# Reshaping a minibinder for PncC

The target is nicotinamide-nucleotide amidohydrolase PncC, from Pseudomonadota.

Target sequence: MSDLLPKEIVDLARRVVEENAKLGRRVALAESCTGGLVAAALTEIPGSSAVLDRGFVTYSNDAKMQDLDVSSEIIETFGAVSIACVWAMAQGALAHSNADVAVAISGVAGPDGGTALKPVGTVVFARACCEAGSEPEGELKQFDGKDRAEIRRQATLAALELLLP

Starting binder: GRFERTLEELKAMKAPESFKEIMELLIEEVFEIYKENDEEPIRRLINILKAMIEDPKVKEEFKELLRFLLEVVEVMLEEVKRRQ

Co-folded model of the target and the binder:
């Protein structure tokens, strides 16, 4: 099995690449807490260049604003770990790419950085589509009691699931 | 309370379930902001919602949900002003 990434991530990424390739559907990513793991998972799969258009690793708030056009008001009002922010990140990734669908991820991977309202393990996801009739999605997941690596692993899996057609 | 009634009204609206799920998450975030009882964050919410409603890239079905939320937030602003 691949030594670079966990088998379950590679297996899901293969499904994402194969199923999107059948539809001729291209994908873009806006990653924060996952740090590029979703993009790495996709590029592990031969033929991924037909599917992955690009990834934005917008780890700082400035990067979210500069690269993805997330408004400073959204970050000031909702914070970076919020459905409002990941929605804007996904829309920005679509706008600045040639993709048909974009998934954005923002969260608190820990061990520090959590609050009472957004404890460590809080990860928010959004999917934006430009296809007529396609519906956007949004999710919040709590990976309570997990360490940084497991939170990032689970967030990567959740993001890959949102990329399935 | 107002939060529960807002969610009930959302669930009764005719819209795709995926849009309602996103809107429910957004409503939760809005009510956390409202708890702070400050005018400035609520004015920012209004500006954000208006910008999304005006954005041609936002699907019209979602704009209807945004207009609903905007009405809720406008009432919030008036309530916070009265508590000053």
């Amino acid at each position: 099995m691949s030594d670079l990434l966990p088998k379950e991530i590679v297996d899901l990424a293969r499904r994402v690449v194969e199923e999107n390739a059948k539809l001729g559907r291209r994908v873009a990513l806006a990653e924060s807490c996952t740090g590029g793991l979703v993009a790495a998972a996709l590029t592990e799969i031969p033929g991924s260049s037909a599917v992955l258009d690009r990834g934005f690793v917008t780890y700082s708030n400035d990067a979210k604003m500069q690269d993805l056009d997330v408004s400073s008001e959204i970050i000031e009002t909702f914070g970076a770990v919020s459905i409002a922010c990941v929605w804007a990140m996904a829309q920005g990734a679509l706008a600045h790419s040639n993709a048909d669908v974009a998934v954005a991820i923002s969260g608190v991977a820990g061990p520090d950085g959590g609050t009472a309202l957004k404890p460590v393990g809080t990860v928010v996801f959004a999917r934006a589509c430009c296809e007529a009739g396609s519906e956007p999605e949004g999710e919040l997941k709590q990976f309570d009691g997990k360490d940084r690596a497991e939170i990032r692993r689970q967030a990567t899996l959740a993001a890959l699931e949102l990329l399935l057609p | 309370g107002r939060f529960e009634r807002t969610l009930e009204e959302l669930k009764a609206m005719k819209a795709p379930e995926s849009f309602k799920e996103i809107m429910e998450l957004l409503i939760e975030e809005v009510f956390e902001i409202y708890k702070e009882n400050d005018e400035e964050p609520i004015r920012r919410l209004i500006n954000i919602l208006k910008a999304m409603i005006e954005d041609p890239k936002v699907k019209e079905e979602f704009k209807e949900l945004l207009r609903f939320l905007l009405e809720v937030v406008e009432v919030m602003l008036e309530e916070v002003k009265r508590r000053q």

None of these binders has been made or tested, so every structure and binding effect here is a prediction.

## Helix 4 and the contact face of helix 2

What does L65F do in helix 4, where binder Leu65 makes no lasting contact with the target?

Prediction: The variant comes out far behind the starting sequence, which remains the working design. Phe65 also stays off the target, but contacts shift elsewhere, and binder Ser18 loses its hydrogen bonds. The larger ring may disturb the binder's own packing.

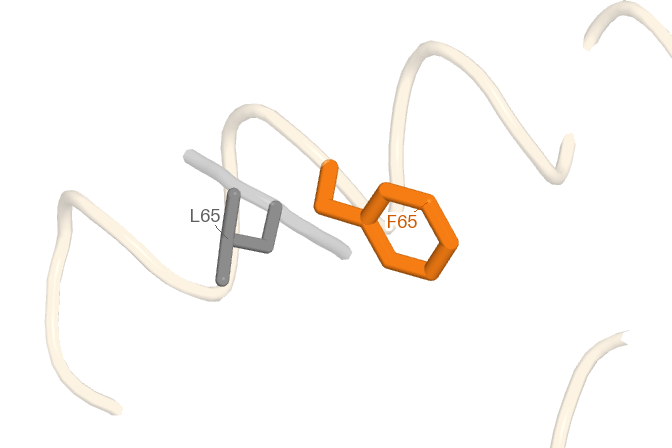
L65F has no target residue near enough to draw; close-ups show the old side chain in gray, the new in orange and target residues in blue. These views use one predicted model apiece and draw its polar contacts as dashes; some don't hold up in repeat predictions, and the text doesn't count them.

Binder Glu29, in helix 2, rests against target Phe78, Ser82 and Ile83 and hydrogen-bonds to the backbone of Ile83 and Ala84. How does E29W fare?

Prediction: It underperforms badly in silico, with no reliable placement on the target. A carboxylate can accept hydrogen bonds from backbone amides, and bulky tryptophan probably cannot fill that role.

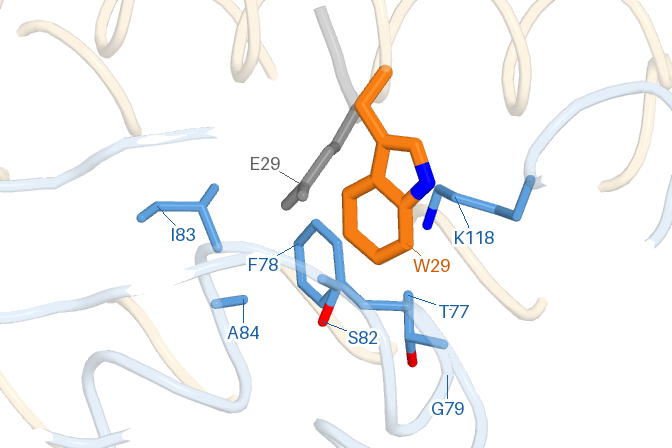
E29W, overlaid on the earlier pose, near target Phe78, Ser82, Ile83 and Ala84.

Also in helix 2, binder Ser18 hydrogen-bonds to target Glu135 and the backbone of Pro136. What follows from S18K?

Prediction: The result is about level, and Ser18 stays. Lys18 forms a salt bridge with target Glu137, which may offset the lost hydrogen bonds.

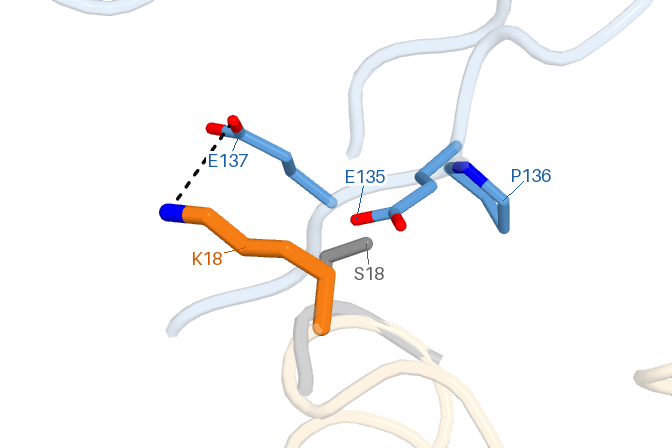
S18K beside target Glu135, Pro136 and Glu137.

Binder Ile22, in helix 2, touches target Trp87, Pro136 and Glu137, while binder Phe62 meets Trp87 from helix 4. What if I22S and F62E come together?

Prediction: The pair comes out behind. Ser22 still touches target Trp87 and hydrogen-bonds to the Gly138 backbone, while Glu62 lies near the target's equally negative Glu135. Lost hydrophobic surface and charge repulsion are both plausible costs, which this trial cannot separate.

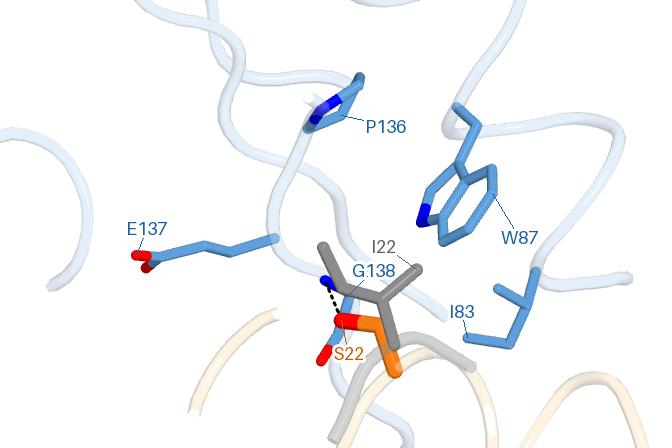
I22S among target Ile83, Trp87, Pro136 and Gly138.

## Around target Thr77 and Phe78

In helix 3, binder Leu45 lies against target Thr77 and Phe78. How does L45F compare?

Prediction: It underperforms by a wide margin. Phe45 touches only Phe78, binder Ile48 loses that same ring, and binder Leu26 parts from target Ile83. The extra bulk seems to crowd a closely fitted patch.

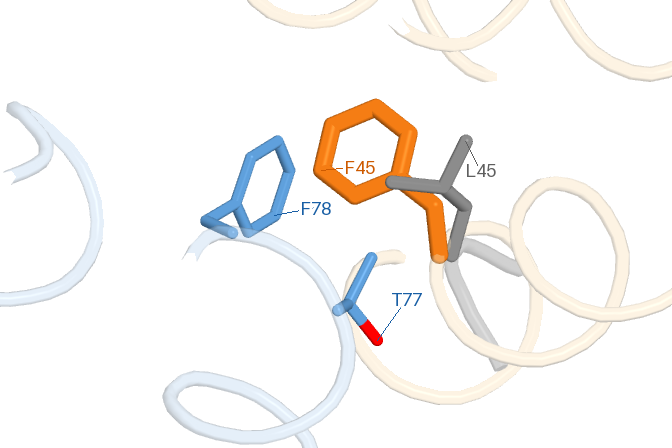
L45F next to target Thr77 and Phe78.

One turn along, binder Ile48 spans target Glu73, Ile74, Thr77 and Phe78. What is the effect of I48V?

Prediction: Valine falls behind the working design. It keeps Glu73 and Ile74 but no longer reaches Thr77 or Phe78, suggesting that the shorter side chain gives up useful contact with nothing in return.

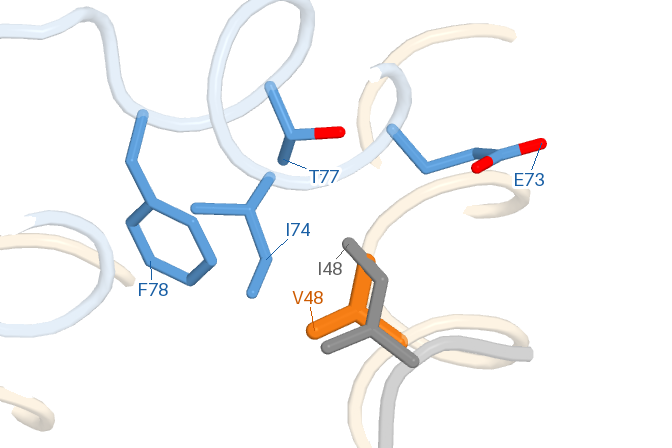
I48V facing target Glu73, Ile74, Thr77 and Phe78.

In helix 2, binder Phe19 leans on target Glu135 and Pro136, and binder Glu29 bonds to the target backbone at Ile83 and Ala84. What do F19Y and E29K do together?

Prediction: This variant trails far behind, without a dependable bound arrangement. Lysine cannot accept the hydrogen bonds that glutamate does, an explanation consistent with E29W, although F19Y may contribute.

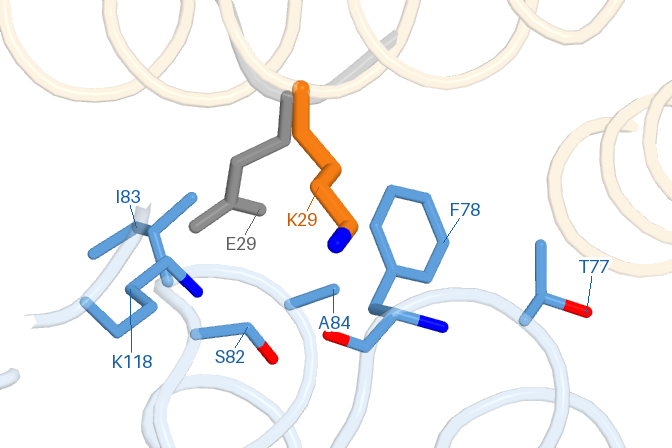
E29K, overlaid on the earlier pose, near target Ser82, Ile83, Ala84 and Lys118.

## The target's Glu135 loop and the surface toward Phe78

What happens when S18W puts a large ring in place of the binder serine that bonds to target Glu135 and Pro136?

Prediction: The design underperforms heavily. Trp18 touches both residues without the hydrogen bonds, and the binder shifts, losing contacts from its Phe19, Glu29 and Met52 to target Pro136, Ala84 and Trp87, respectively. Since flexible lysine is tolerated here, rigid bulk is the likelier problem.

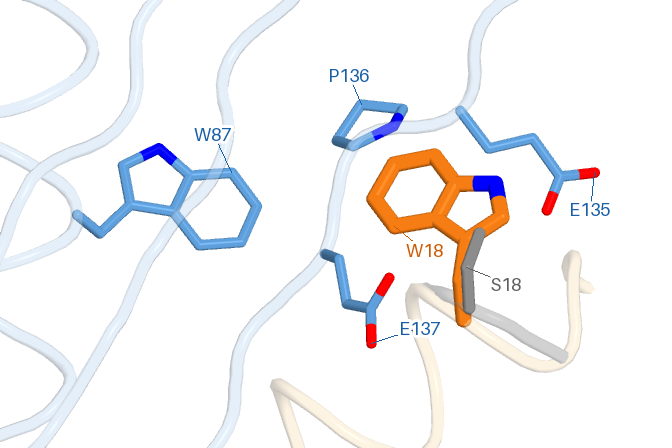
S18W with target Trp87, Glu135, Pro136 and Glu137.

Binder Ile48 sits on the target patch around Thr77, and binder Lys59, in a loop, hydrogen-bonds to the backbone of target Glu131 and Ser134. Where does I48M with K59F land?

Prediction: It lands far behind. Met48 keeps the same target partners, whereas Phe59 loses the hydrogen bonds and only grazes Ser134. Those lost bonds or methionine's different shape could be responsible.

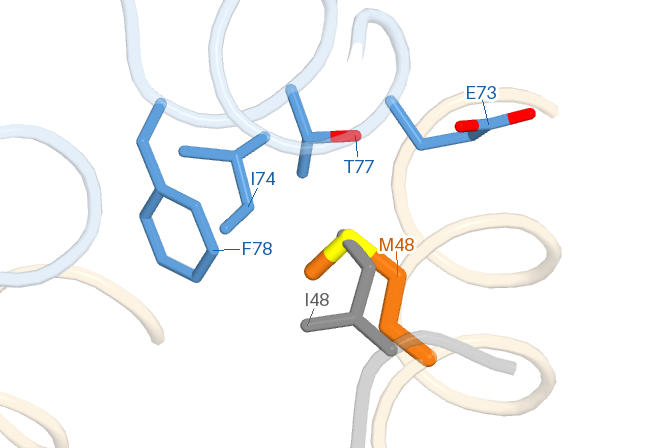
I48M against target Glu73, Ile74, Thr77 and Phe78.

Binder Ile22 contacts target Trp87, Pro136 and Glu137. What does I22H make of that site?

Prediction: Histidine greatly underperforms in silico, and the binder's position becomes uncertain. A polar ring may be a poor match for the nonpolar surfaces of Trp87 and Pro136.

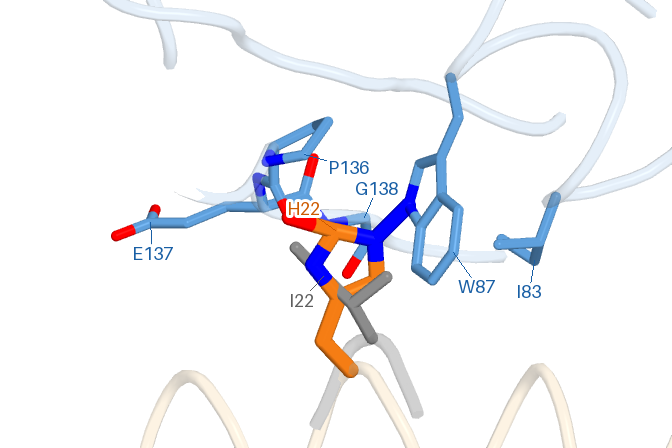
I22H, overlaid on the earlier pose, among target Ile83, Trp87 and Pro136.

How does the design respond when F19E replaces the binder ring lying against target Glu135 and Pro136?

Prediction: It roughly ties with the working design, which keeps Phe19. Glu19 retains contact with Pro136 alone, so the aromatic ring appears dispensable.

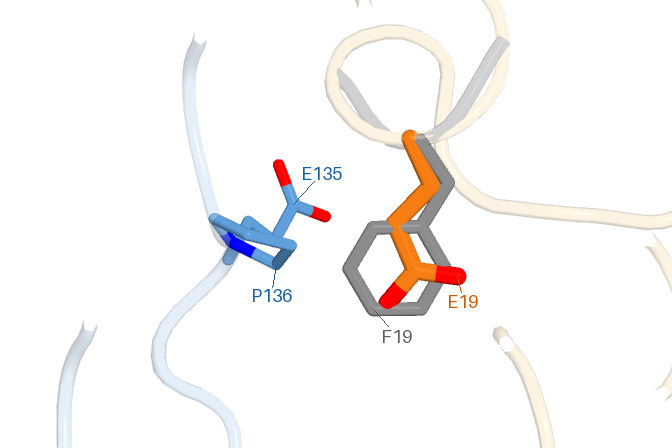
F19E beside target Glu135 and Pro136.

What about I22F, another replacement for the binder isoleucine touching target Trp87, Pro136 and Glu137?

Prediction: It comes out ahead and becomes the working design. Phe22 keeps those partners and adds target Ile83. Nearby, binder Leu25 reaches target Leu140, and binder Ser18 trades its hydrogen bonds for contact with target Glu137. Taken with the serine and histidine trials, this suggests a site that prefers a large hydrophobic side chain.

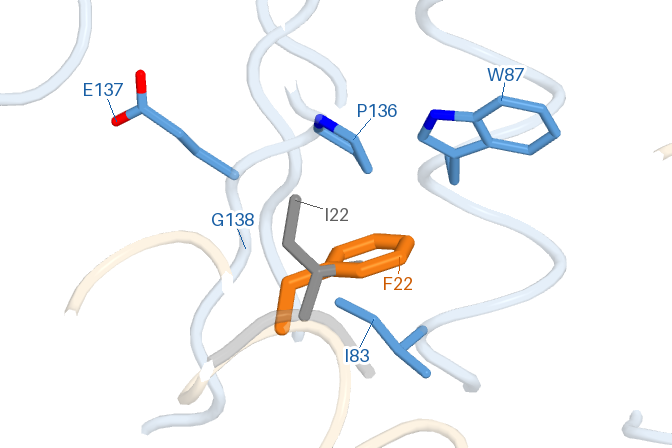
I22F among target Ile83, Trp87, Pro136 and Glu137.

## Helix 3 and the loop after it

With Phe22 in place, binder Ile48 still meets target Glu73, Ile74, Thr77 and Phe78. What does the polar replacement I48T bring?

Prediction: Little changes overall, and Ile48 stays. Thr48 loses Phe78 but hydrogen-bonds to target Thr77 and the Glu73 backbone, while binder Glu29, Arg44 and Asn47 give up hydrogen bonds. The hydroxyl may compensate for reduced size as valine cannot, though the two trials start from different designs.

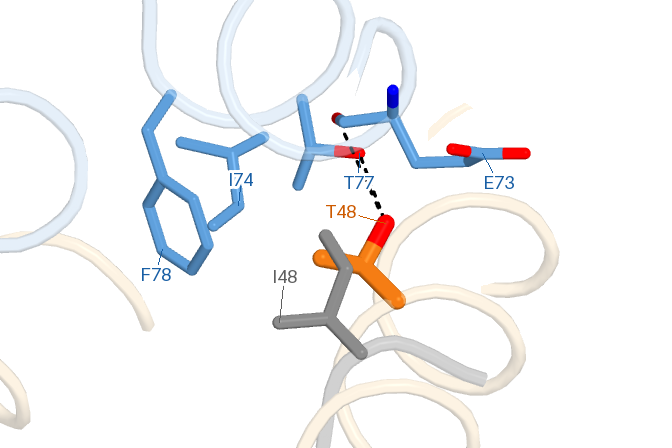
I48T facing target Glu73, Ile74, Thr77 and Phe78.

Binder Lys59 now touches target Gly133 and forms a salt bridge with Glu135. How does K59Q compare?

Prediction: The two run about even, so lysine remains. Gln59 hydrogen-bonds to the backbone of target Gly133, Ser134 and Glu135, apparently a fair exchange for the charge pair.

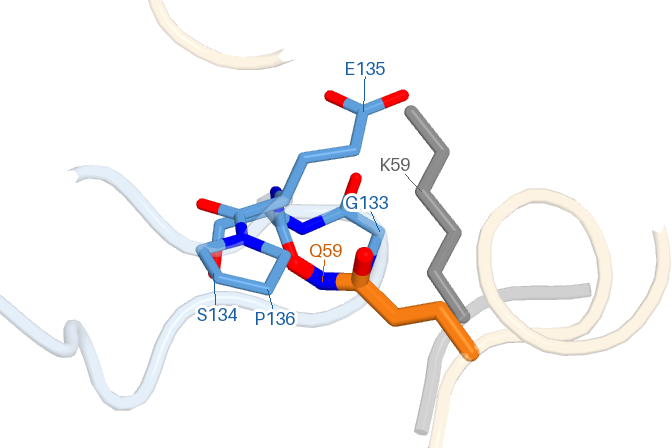
K59Q along target Gly133, Ser134, Glu135 and Pro136.

Binder Arg44, in helix 3, lies against target Glu76 and hydrogen-bonds to Thr77. What comes of R44F?

Prediction: The variant falls far behind, and no trustworthy complex emerges. Phenylalanine offers neither a side-chain hydrogen bond nor a positive charge, both of which probably suit this acidic stretch of the target.

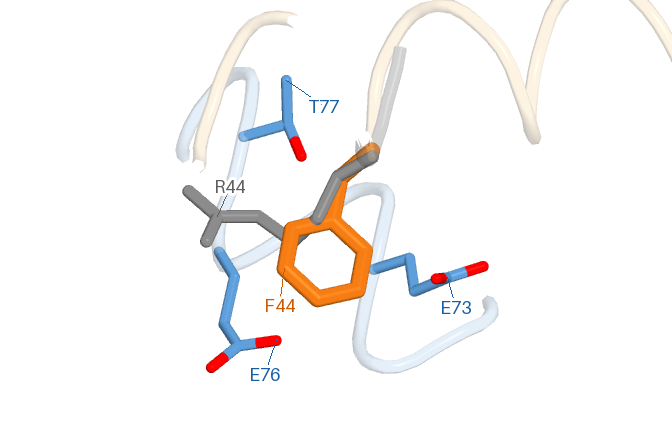
R44F, overlaid on the earlier pose, near target Glu73, Glu76 and Thr77.

## The rim of the interface

Binder Pro16 touches target Glu135 from the loop before helix 2. What does P16Y change?

Prediction: It neither outperforms nor underperforms appreciably, and Pro16 stays. Tyr16 has no persistent target contact, and binder Ser18 and Phe22 lose touch with target Glu137. These contacts seem to matter little.

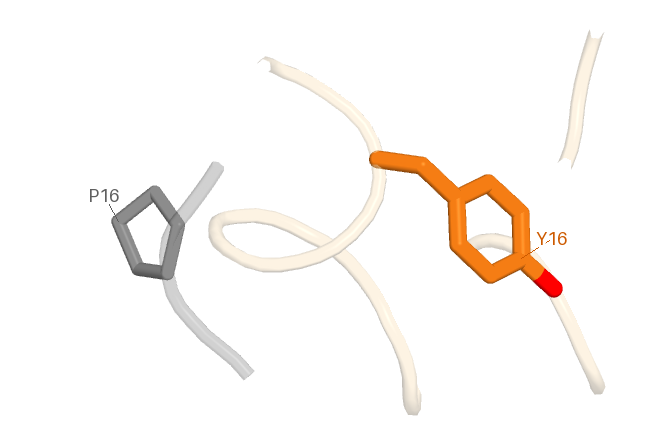
P16Y, with the old binder overlaid on the new pose and no target residue near enough to draw.

Binder Lys35, in helix 2, has no regular partner on the target. How does K35A fare?

Prediction: It outperforms the working design in silico and is carried forward. Ala35 makes no lasting target contact either, although binder Arg44 now also rests against target Thr77. The contacts hardly explain the gain; alanine's preference for helices may play a part.

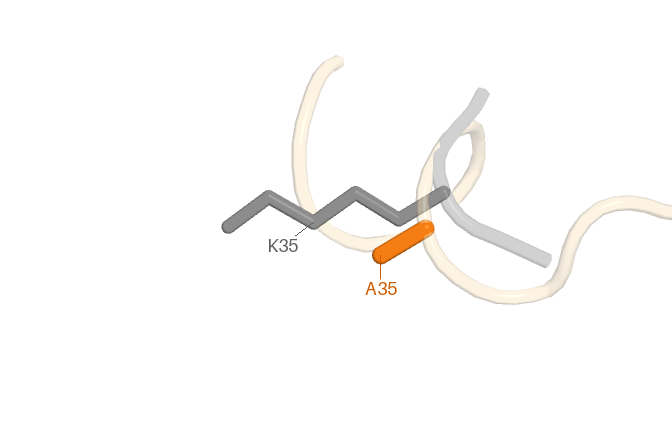
K35A, with no target residue close enough to show.

Binder Lys59 holds its salt bridge to target Glu135, while binder Glu61, in helix 4, has no sustained target contact. What results from K59S with E61T?

Prediction: The pair comes out ahead, and both replacements are kept. Ser59 hydrogen-bonds to Glu135 and Thr61 just brushes it, while binder Glu32 loses contact with target Leu117. A compact polar contact and less negative charge near Glu135 could each help, but neither replacement is tried alone.

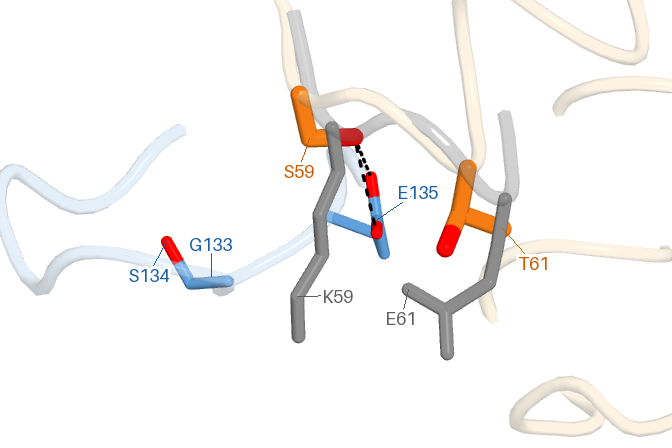
K59S and E61T near target Gly133, Ser134 and Glu135.

## The whole interface

The best design carries I22F, K35A, K59S and E61T. It comes out far ahead of the start in the prediction, with a confidently modelled interface.

Final binder: GRFERTLEELKAMKAPESFKEFMELLIEEVFEIYAENDEEPIRRLINILKAMIEDPKVSETFKELLRFLLEVVEVMLEEVKRRQ

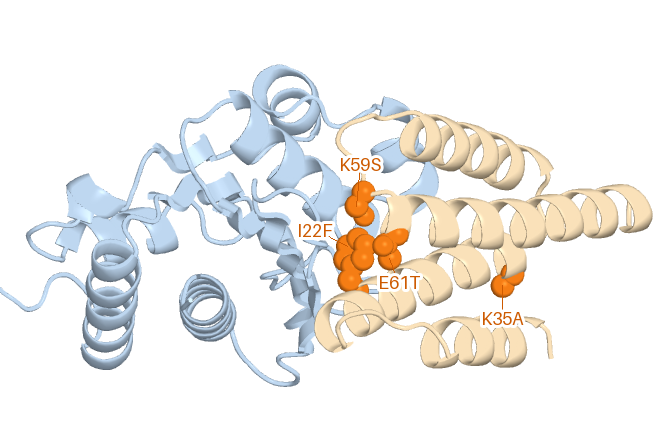
The final complex, with the target in pale blue, the binder in pale orange and side chains that differ from the start as orange spheres.

The predictions favor a hydrophobic center of carefully matched sizes. Binder position 22 does best with phenylalanine, reaching across target Ile83, Trp87 and Pro136. Binder Leu25, Leu26, Ile33, Leu45 and Ile48 cover the surface around target Phe78 and Ile83, while binder Met52, Val58 and Phe62 gather around target Trp87. Leucine is preferred over phenylalanine at binder position 45, and position 48 suits isoleucine or a hydrogen-bonding threonine.

Around that center, they favor specific polar partners: binder Glu29 for the target backbone at Ile83 and Ala84, and binder Arg44 for target Glu76 and Thr77. Binder position 59 accepts several polar side chains facing target Glu135, with Ser59 and Thr61 together faring best. Binder Ala35 is favored without a direct contact, and positions 16 and 19 show some freedom.

The changes to avoid, on these predictions, are large rings at binder positions 18, 45 and 65, polar side chains at 22, valine at 48, and replacements that strip the hydrogen-bonding groups from Glu29 or Arg44.